Engineer: A loop phenylalanine, next to a helical leucine, marks this site on a bacterial DHHA1 domain-containing protein.

The target is: MILTNLLNEDNIQPGNRFLVFALNPKQNIEVRVQWGKGKQNVVFAVGHSIVNRTCRTNVGSLMLEYGGGGHTKVGTCQIPATDWQRVQGELIDRLRQAG

The starting 94-residue minibinder is: QIVYGPPMHHMSNRMLMRALTNLWDFLQKLLREAKAGLPKAQRAENLEDVEALEEDIKNTAKQVAKRGKSAQDLQQALAAIQALIKQVKRELRQ

Predicted starting complex, target first:
């Protein structure tokens, strides 16, 4: 899996959402972590690779477990700032096993 | 196995060129598959993925444009990827 944690980035620019998969073609899923509006919540964005389509995880179902949602291949959840480290660890454990 | 993804400004011109080379190869594969024939469901899935990729490439090109002349080769590679995406989309729509 790819973990893209952007919490220490002051200015997150759009783009490069799919190029990390092109750089890492053996990885089939990414967890991207960034601040929500006003830094009150942390947004987890989870998505399958388009270049390596071997992931079987239903991302929408996974995100629903955390109060989020989405589709089979792409989804998000918003986690309180106090819980983000625990949730990141849980997602890593789930998605490492899924890979 | 965990691979750590960099933020956009940590993506060097060399890293981006390598990513675009691998993406070019993937898009050429999609183009060949589309020309050979694909089921409707697979064409629709590929079209959705390629449309999402097209938006991300447009955003990446805007960020690379800010790098000036030092990224001229990268700008040319991004333009070539955009043209190839349009070819793939045309073929998937048949």
């Amino acid at each position: 899996m790819i973990l893209t944690n952007l919490l220490n980035e002051d200015n997150i620019q759009p783009g490069n959402r799919f190029l990390v998969f092109a750089l890492n073609p053996k990885q089939n899923i990414e967890v991207r972590v960034q601040w929500g509006k006003g830094k009150q919540n942390v947004v987890f964005a989870v998505g399958h690779s388009i270049v390596n389509r071997t992931c079987r995880t239903n991302v929408g179902s996974l995100m629903l477990e955390y109060g989020g949602g989405g589709h089979t291949k792409v989804g998000t959840c918003q986690i309180p700032a106090t819980d983000w480290q625990r949730v990141q660890g849980e997602l890593i454990d789930r998605l490492r096993q899924a890979g | 196995q965990i691979v750590y993804g960099p933020p956009m400004h940590h993506m060097s011109n060399r890293m981006l060129m390598r990513a675009l080379t691998n993406l070019w190869d993937f898009l050429q594969k999609l183009l060949r598959e589309a020309k050979a024939g694909l089921p409707k469901a697979q064409r629709a899935e590929n079209l959705e993925d390629v449309e999402a990729l097209e938006e991300d490439i447009k955003n990446t090109a805007k960020q690379v444009a800010k790098r000036g002349k030092s990224a001229q080769d990268l700008q040319q590679a991004l333009a070539a990827i955009q043209a190839l995406i349009k070819q793939v989309k045309r073929e998937l729509r048949q």

Analyst: The binder pairs a short strand with the target's first strand and lays two helices beside that phenylalanine. All structures and binding changes here are computed, not measured.

Engineer: What does the binder mutant I2->M/M8->L/N22->R do to binding?

Analyst: Predicted binding strengthens, making this the reference. In the binder's strand, M2 trades target R96 for target M1 and L3, keeping I92. In the first helix, R22 reaches further, adding a hydrogen bond to the target's L23 backbone and contact with P25. No mutation can be credited alone.

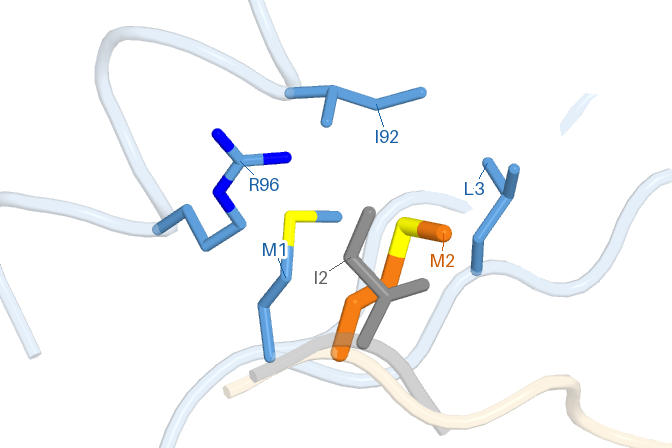
I2->M by target M1, L3, I92 and R96, with the old side chain gray, the new orange and target residues blue. Only one of the repeated predictions is pictured each time, with dashes for its possible hydrogen bonds; a bond that most other predictions lack is treated as absent in the text.

Engineer: Does binding rise after Y4->L/N46->D/T60->Q?

Analyst: No, it is predicted to fall. Binder L4 still touches target L3, and D46 turns a hydrogen bond with target R53 into a salt bridge. However, Q60 in the second helix loses threonine's bond to the target's N16 backbone, which may contribute.

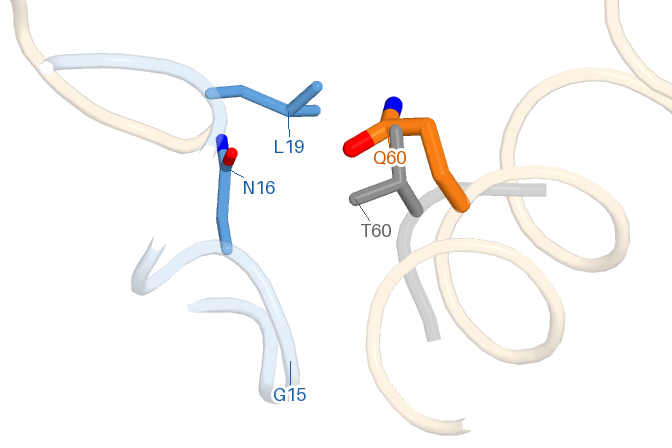
T60->Q by target G15, N16 and L19.

Engineer: Does L16->F/L20->M/L53->P disrupt association?

Analyst: Yes, severely, in the prediction. Binder F16 gains contact with target L19, which M20 only grazes. P53 still meets target F18 and I50, but proline lacks the amide hydrogen a helix needs and probably distorts the second helix.

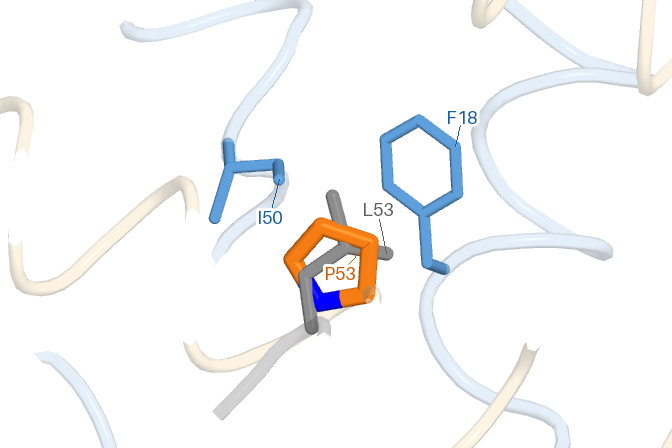
L53->P by target F18 and I50.

Engineer: Would Q1->N/T60->Q make a stronger or weaker binder?

Analyst: Weaker, as modelled. The shorter N1 keeps its backbone pairing but loses a hydrogen bond to target R96. Q60 bonds to target N16, though no longer to its backbone, and binder P6 loses its own bond to that residue. Either mutation could be responsible.

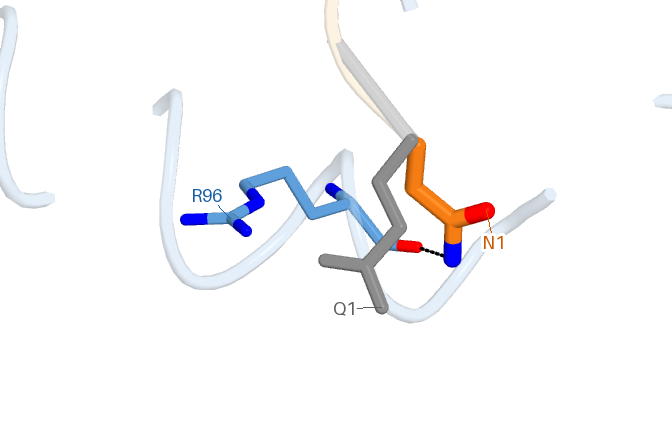
Q1->N by target R96.

Engineer: Does V3->I/L20->Y bind more tightly or loosely than the reference?

Analyst: More loosely, by prediction. I3 keeps valine's strand contacts, and Y20 improves contact with target L19. Binder P7 loses target L6, but the contacts offer no clear explanation.

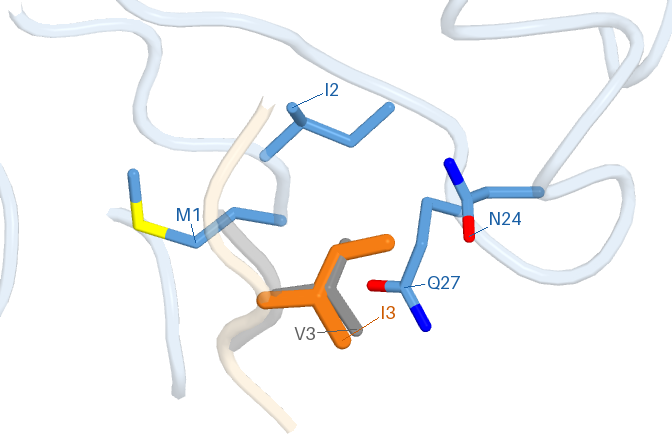
V3->I by target M1, I2, N24 and Q27.

Engineer: What follows from F26->K/N46->G/I57->P?

Analyst: Predicted binding weakens. K26 bonds to the target's I50 backbone but gives up the ring's contact with V51, and G46 loses target R53. Glycine and proline may also destabilize the second helix.

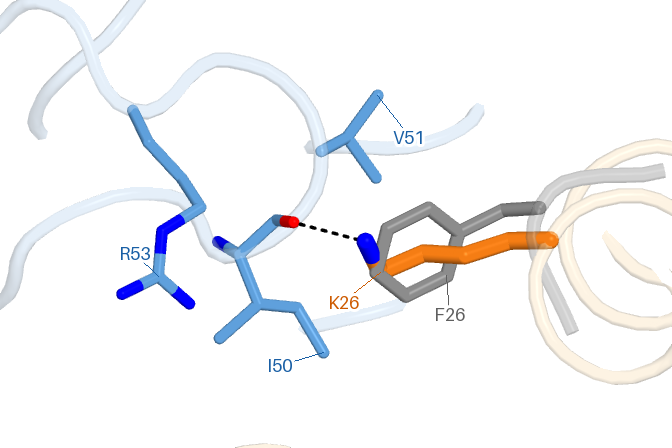
F26->K by target I50, V51 and R53.

Engineer: Determine whether binding rises after P6->L/H9->S/I81->L.

Analyst: Yes, it rises in the model, and this becomes the reference. In the binder's loop, L6 keeps the backbone bond to target N16. The small S9 largely releases target E9, and binder H10 takes over that hydrogen bond, so the loop may settle better. L81, in the third helix, makes no lasting target contact.

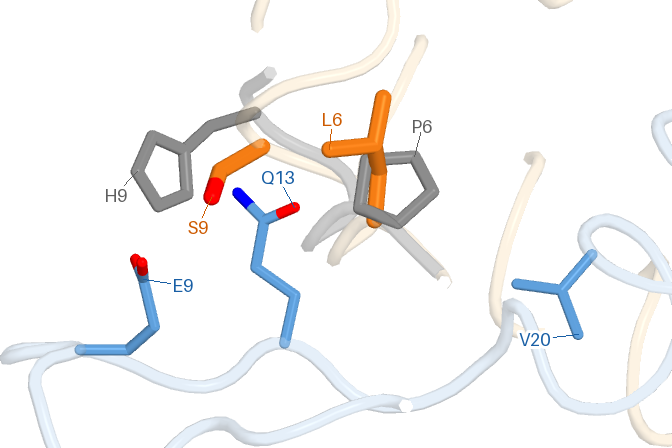
P6->L/H9->S by target E9, Q13 and V20.

Engineer: Does Q1->N/N46->D disrupt association?

Analyst: No, predicted association is about the same, so the reference stays. N1 retains backbone pairing with target M1. D46 forms a salt bridge with target R53, perhaps worth little more than asparagine's hydrogen bond, since charges are costly to strip of water.

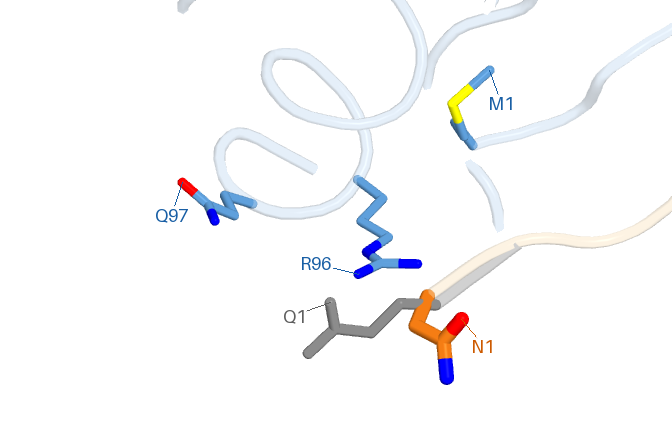
Q1->N by target M1, R96 and Q97.

Engineer: Would you call P7->M/L8->I/A52->E stronger or weaker?

Analyst: Weaker, by prediction. M7 adds target I12, but the beta-branched I8 only brushes target N16. E52 puts a charge against target F18, near the binder's acidic D49 and D56, which may be unfavorable.

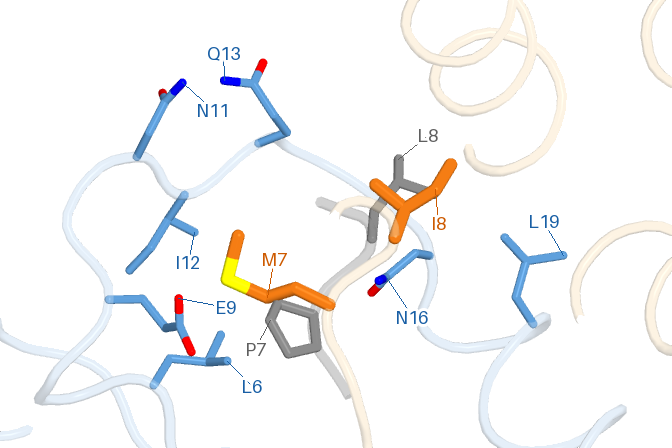
P7->M/L8->I by target L6, E9, I12, N16 and L19.

Engineer: Is A19->P/D49->S tighter or looser than the reference?

Analyst: Far looser, as computed. S49 cannot replace aspartate's salt bridges to target R53 and K73. P19 adds contact with target A22 but probably strains the first helix. The two costs cannot be separated here.

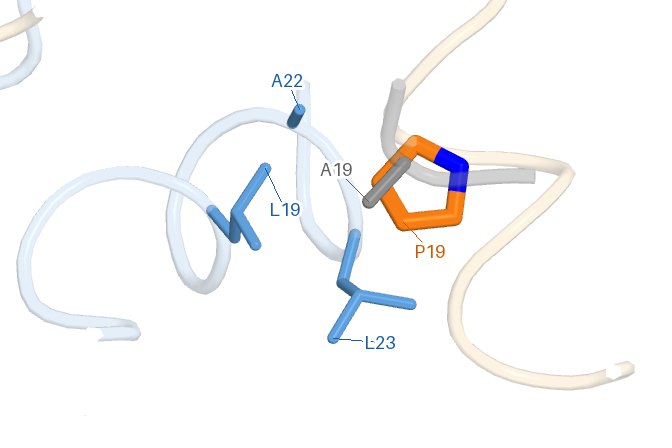
A19->P by target L19, A22 and L23.

Engineer: What consequence does Q1->M/H10->Q/D49->N have?

Analyst: Modelled binding weakens. The binder's first residue keeps its backbone pairing, and Q10 still bonds to target E9. N49 has nearly aspartate's shape and still touches target I50, but the salt bridges vanish, suggesting that charge matters there.

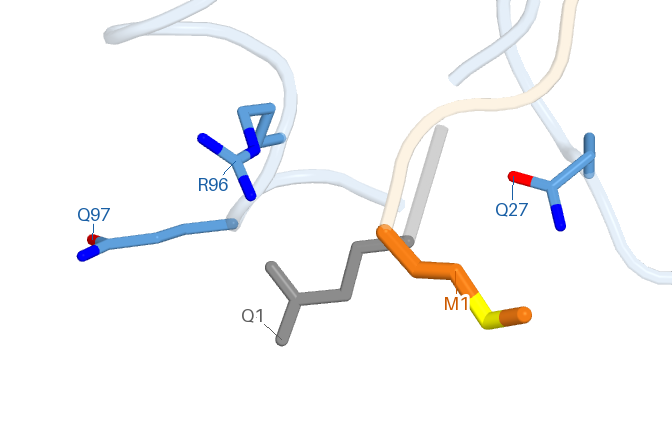
Q1->M by target Q27, R96 and Q97.

Engineer: Does binding rise with Y4->F/P7->Y/L23->V?

Analyst: No, predicted binding falls. F4 keeps target L3. The bulky Y7 reaches more of the target's loop, but hydrogen bonds from binder L6 and Q63 disappear. The smaller V23 nearly loses target A22, perhaps leaving a gap.

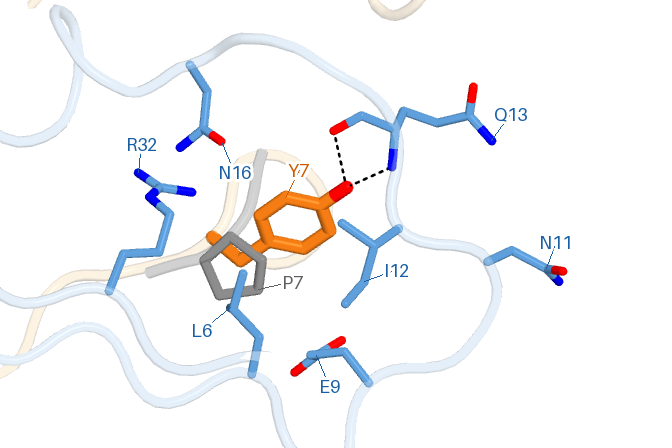
P7->Y by target L6, E9, I12, Q13 and N16.

Engineer: Is association disrupted by L20->I/F26->Y/L53->V?

Analyst: Yes, in the model. Y26 adds hydrogen bonds to target R53 and the I50 backbone, V53 keeps leucine's partners, and I20 loses a marginal touch on target L19. The contacts explain little, though beta-branched residues may suit these helices less than leucine does.

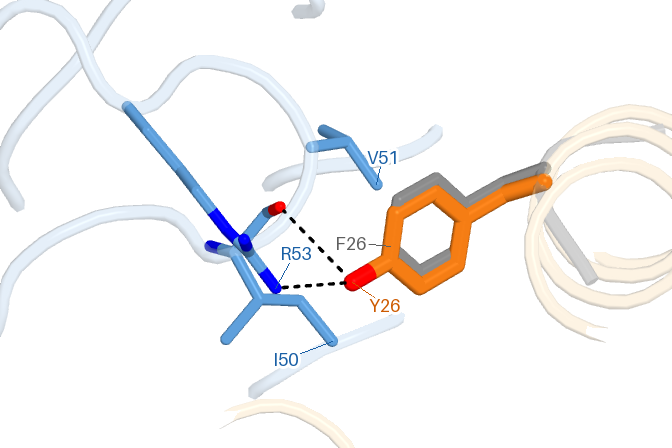
F26->Y by target I50, V51 and R53.

Engineer: Would G5->S/D49->E/Q63->T be stronger or weaker?

Analyst: Weaker is the prediction. E49 preserves the salt bridges, and T63 swaps a hydrogen bond with target Q13 for one to the P14 backbone. S5 adds target T4, but binder V3 loses target I2 and N24, so the strand may sit less well.

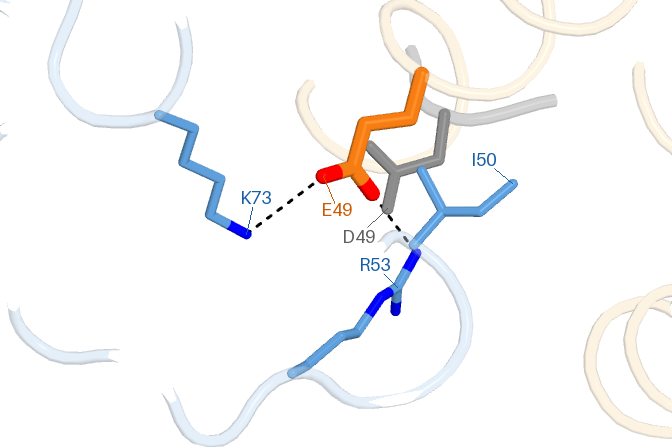
D49->E by target I50, R53 and K73.

Engineer: Does L23->F/T60->Q bind more tightly or more loosely?

Analyst: More tightly, as predicted, and it becomes the reference. Where leucine meets only target A22, F23 spans target F18, L19 and A22, plausibly filling a hydrophobic space. Q60 bonds to the target's G15 backbone. T60->Q also appears in two losing mutants, so either the ring outweighs it or its effect depends on its surroundings.

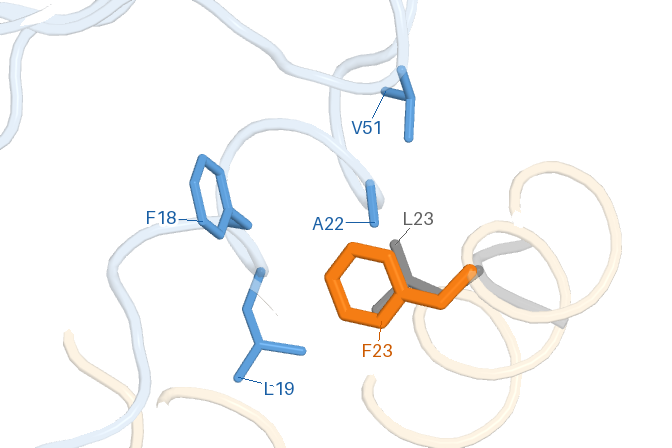
L23->F by target F18, L19, A22 and V51.

Engineer: What does M2->I/R22->L/Q60->T do?

Analyst: Computed binding weakens. Binder I2 regains target R96 but leaves target M1 and L3. L22 loses target P25 and the bond to the A22 backbone, while T60 only skims the target. Each replacement has less reach, which may be the shared cost.

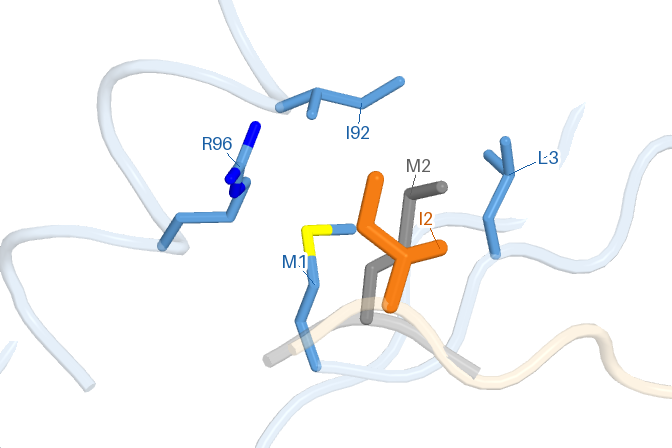
M2->I by target M1, L3, I92 and R96.

Engineer: Does Q1->W/H10->R/N46->Q raise binding?

Analyst: No, it is predicted to drop. W1 adds no contact for its bulk, Q46 still bonds to target R53, and R10 gains a salt bridge with target E9. Binder L6 loses its bond to target N16 and binder L8 leaves target Q13, so a shifted loop may offset that gain.

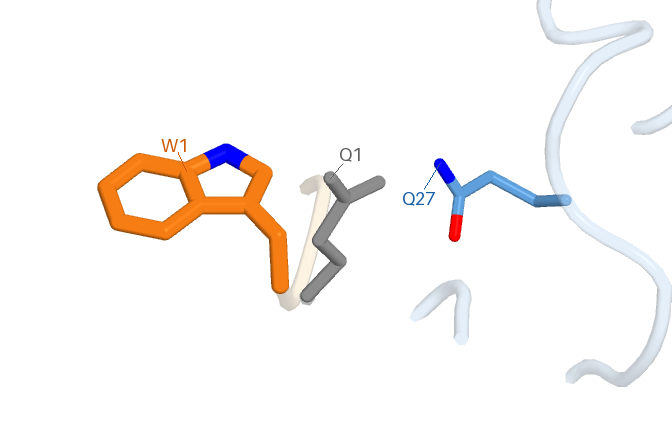
Q1->W by target Q27.

Engineer: Which design is best overall?

Analyst: The reference that gains L23->F/T60->Q on top of I2->M/M8->L/N22->R and P6->L/H9->S/I81->L. It is predicted to bind far better than the start, with a confidently modelled interface.

Its sequence is: QMVYGLPLSHMSNRMLMRALTRFWDFLQKLLREAKAGLPKAQRAENLEDVEALEEDIKNQAKQVAKRGKSAQDLQQALAALQALIKQVKRELRQ

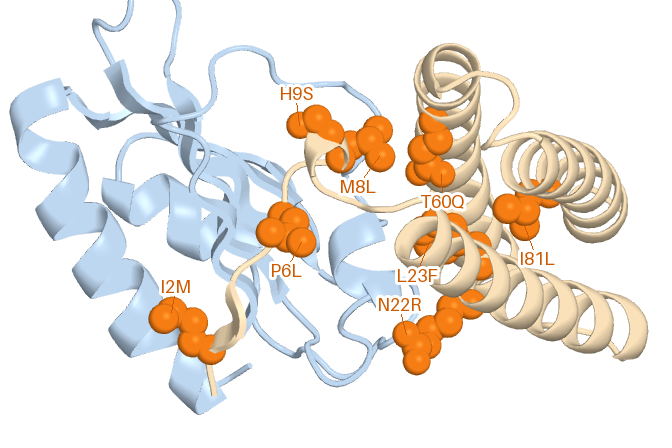
The final complex, target pale blue and binder pale orange, with side chains that differ from the start as orange spheres.

Engineer: What does this target want from a binder?

Analyst: The predictions favor backbone pairing with target M1 and L3, with methionine at binder position 2, valine at 3 and glycine at 5. They favor hydrophobic cover: binder F23 over target F18, L19 and A22, binder F26 over target I50 and V51, and binder L53 against target F18 and I50.

Around that core, they favor aspartate at 49 facing target R53 and K73, and binder R22, D56 and Q60 bonding to the target's backbone, although D56 is never varied. They disfavor helical prolines, a neutral residue at 49 and smaller core side chains, and extra polar contacts alone do not ensure a gain. Because the mutations come in groups, each preference remains an inference.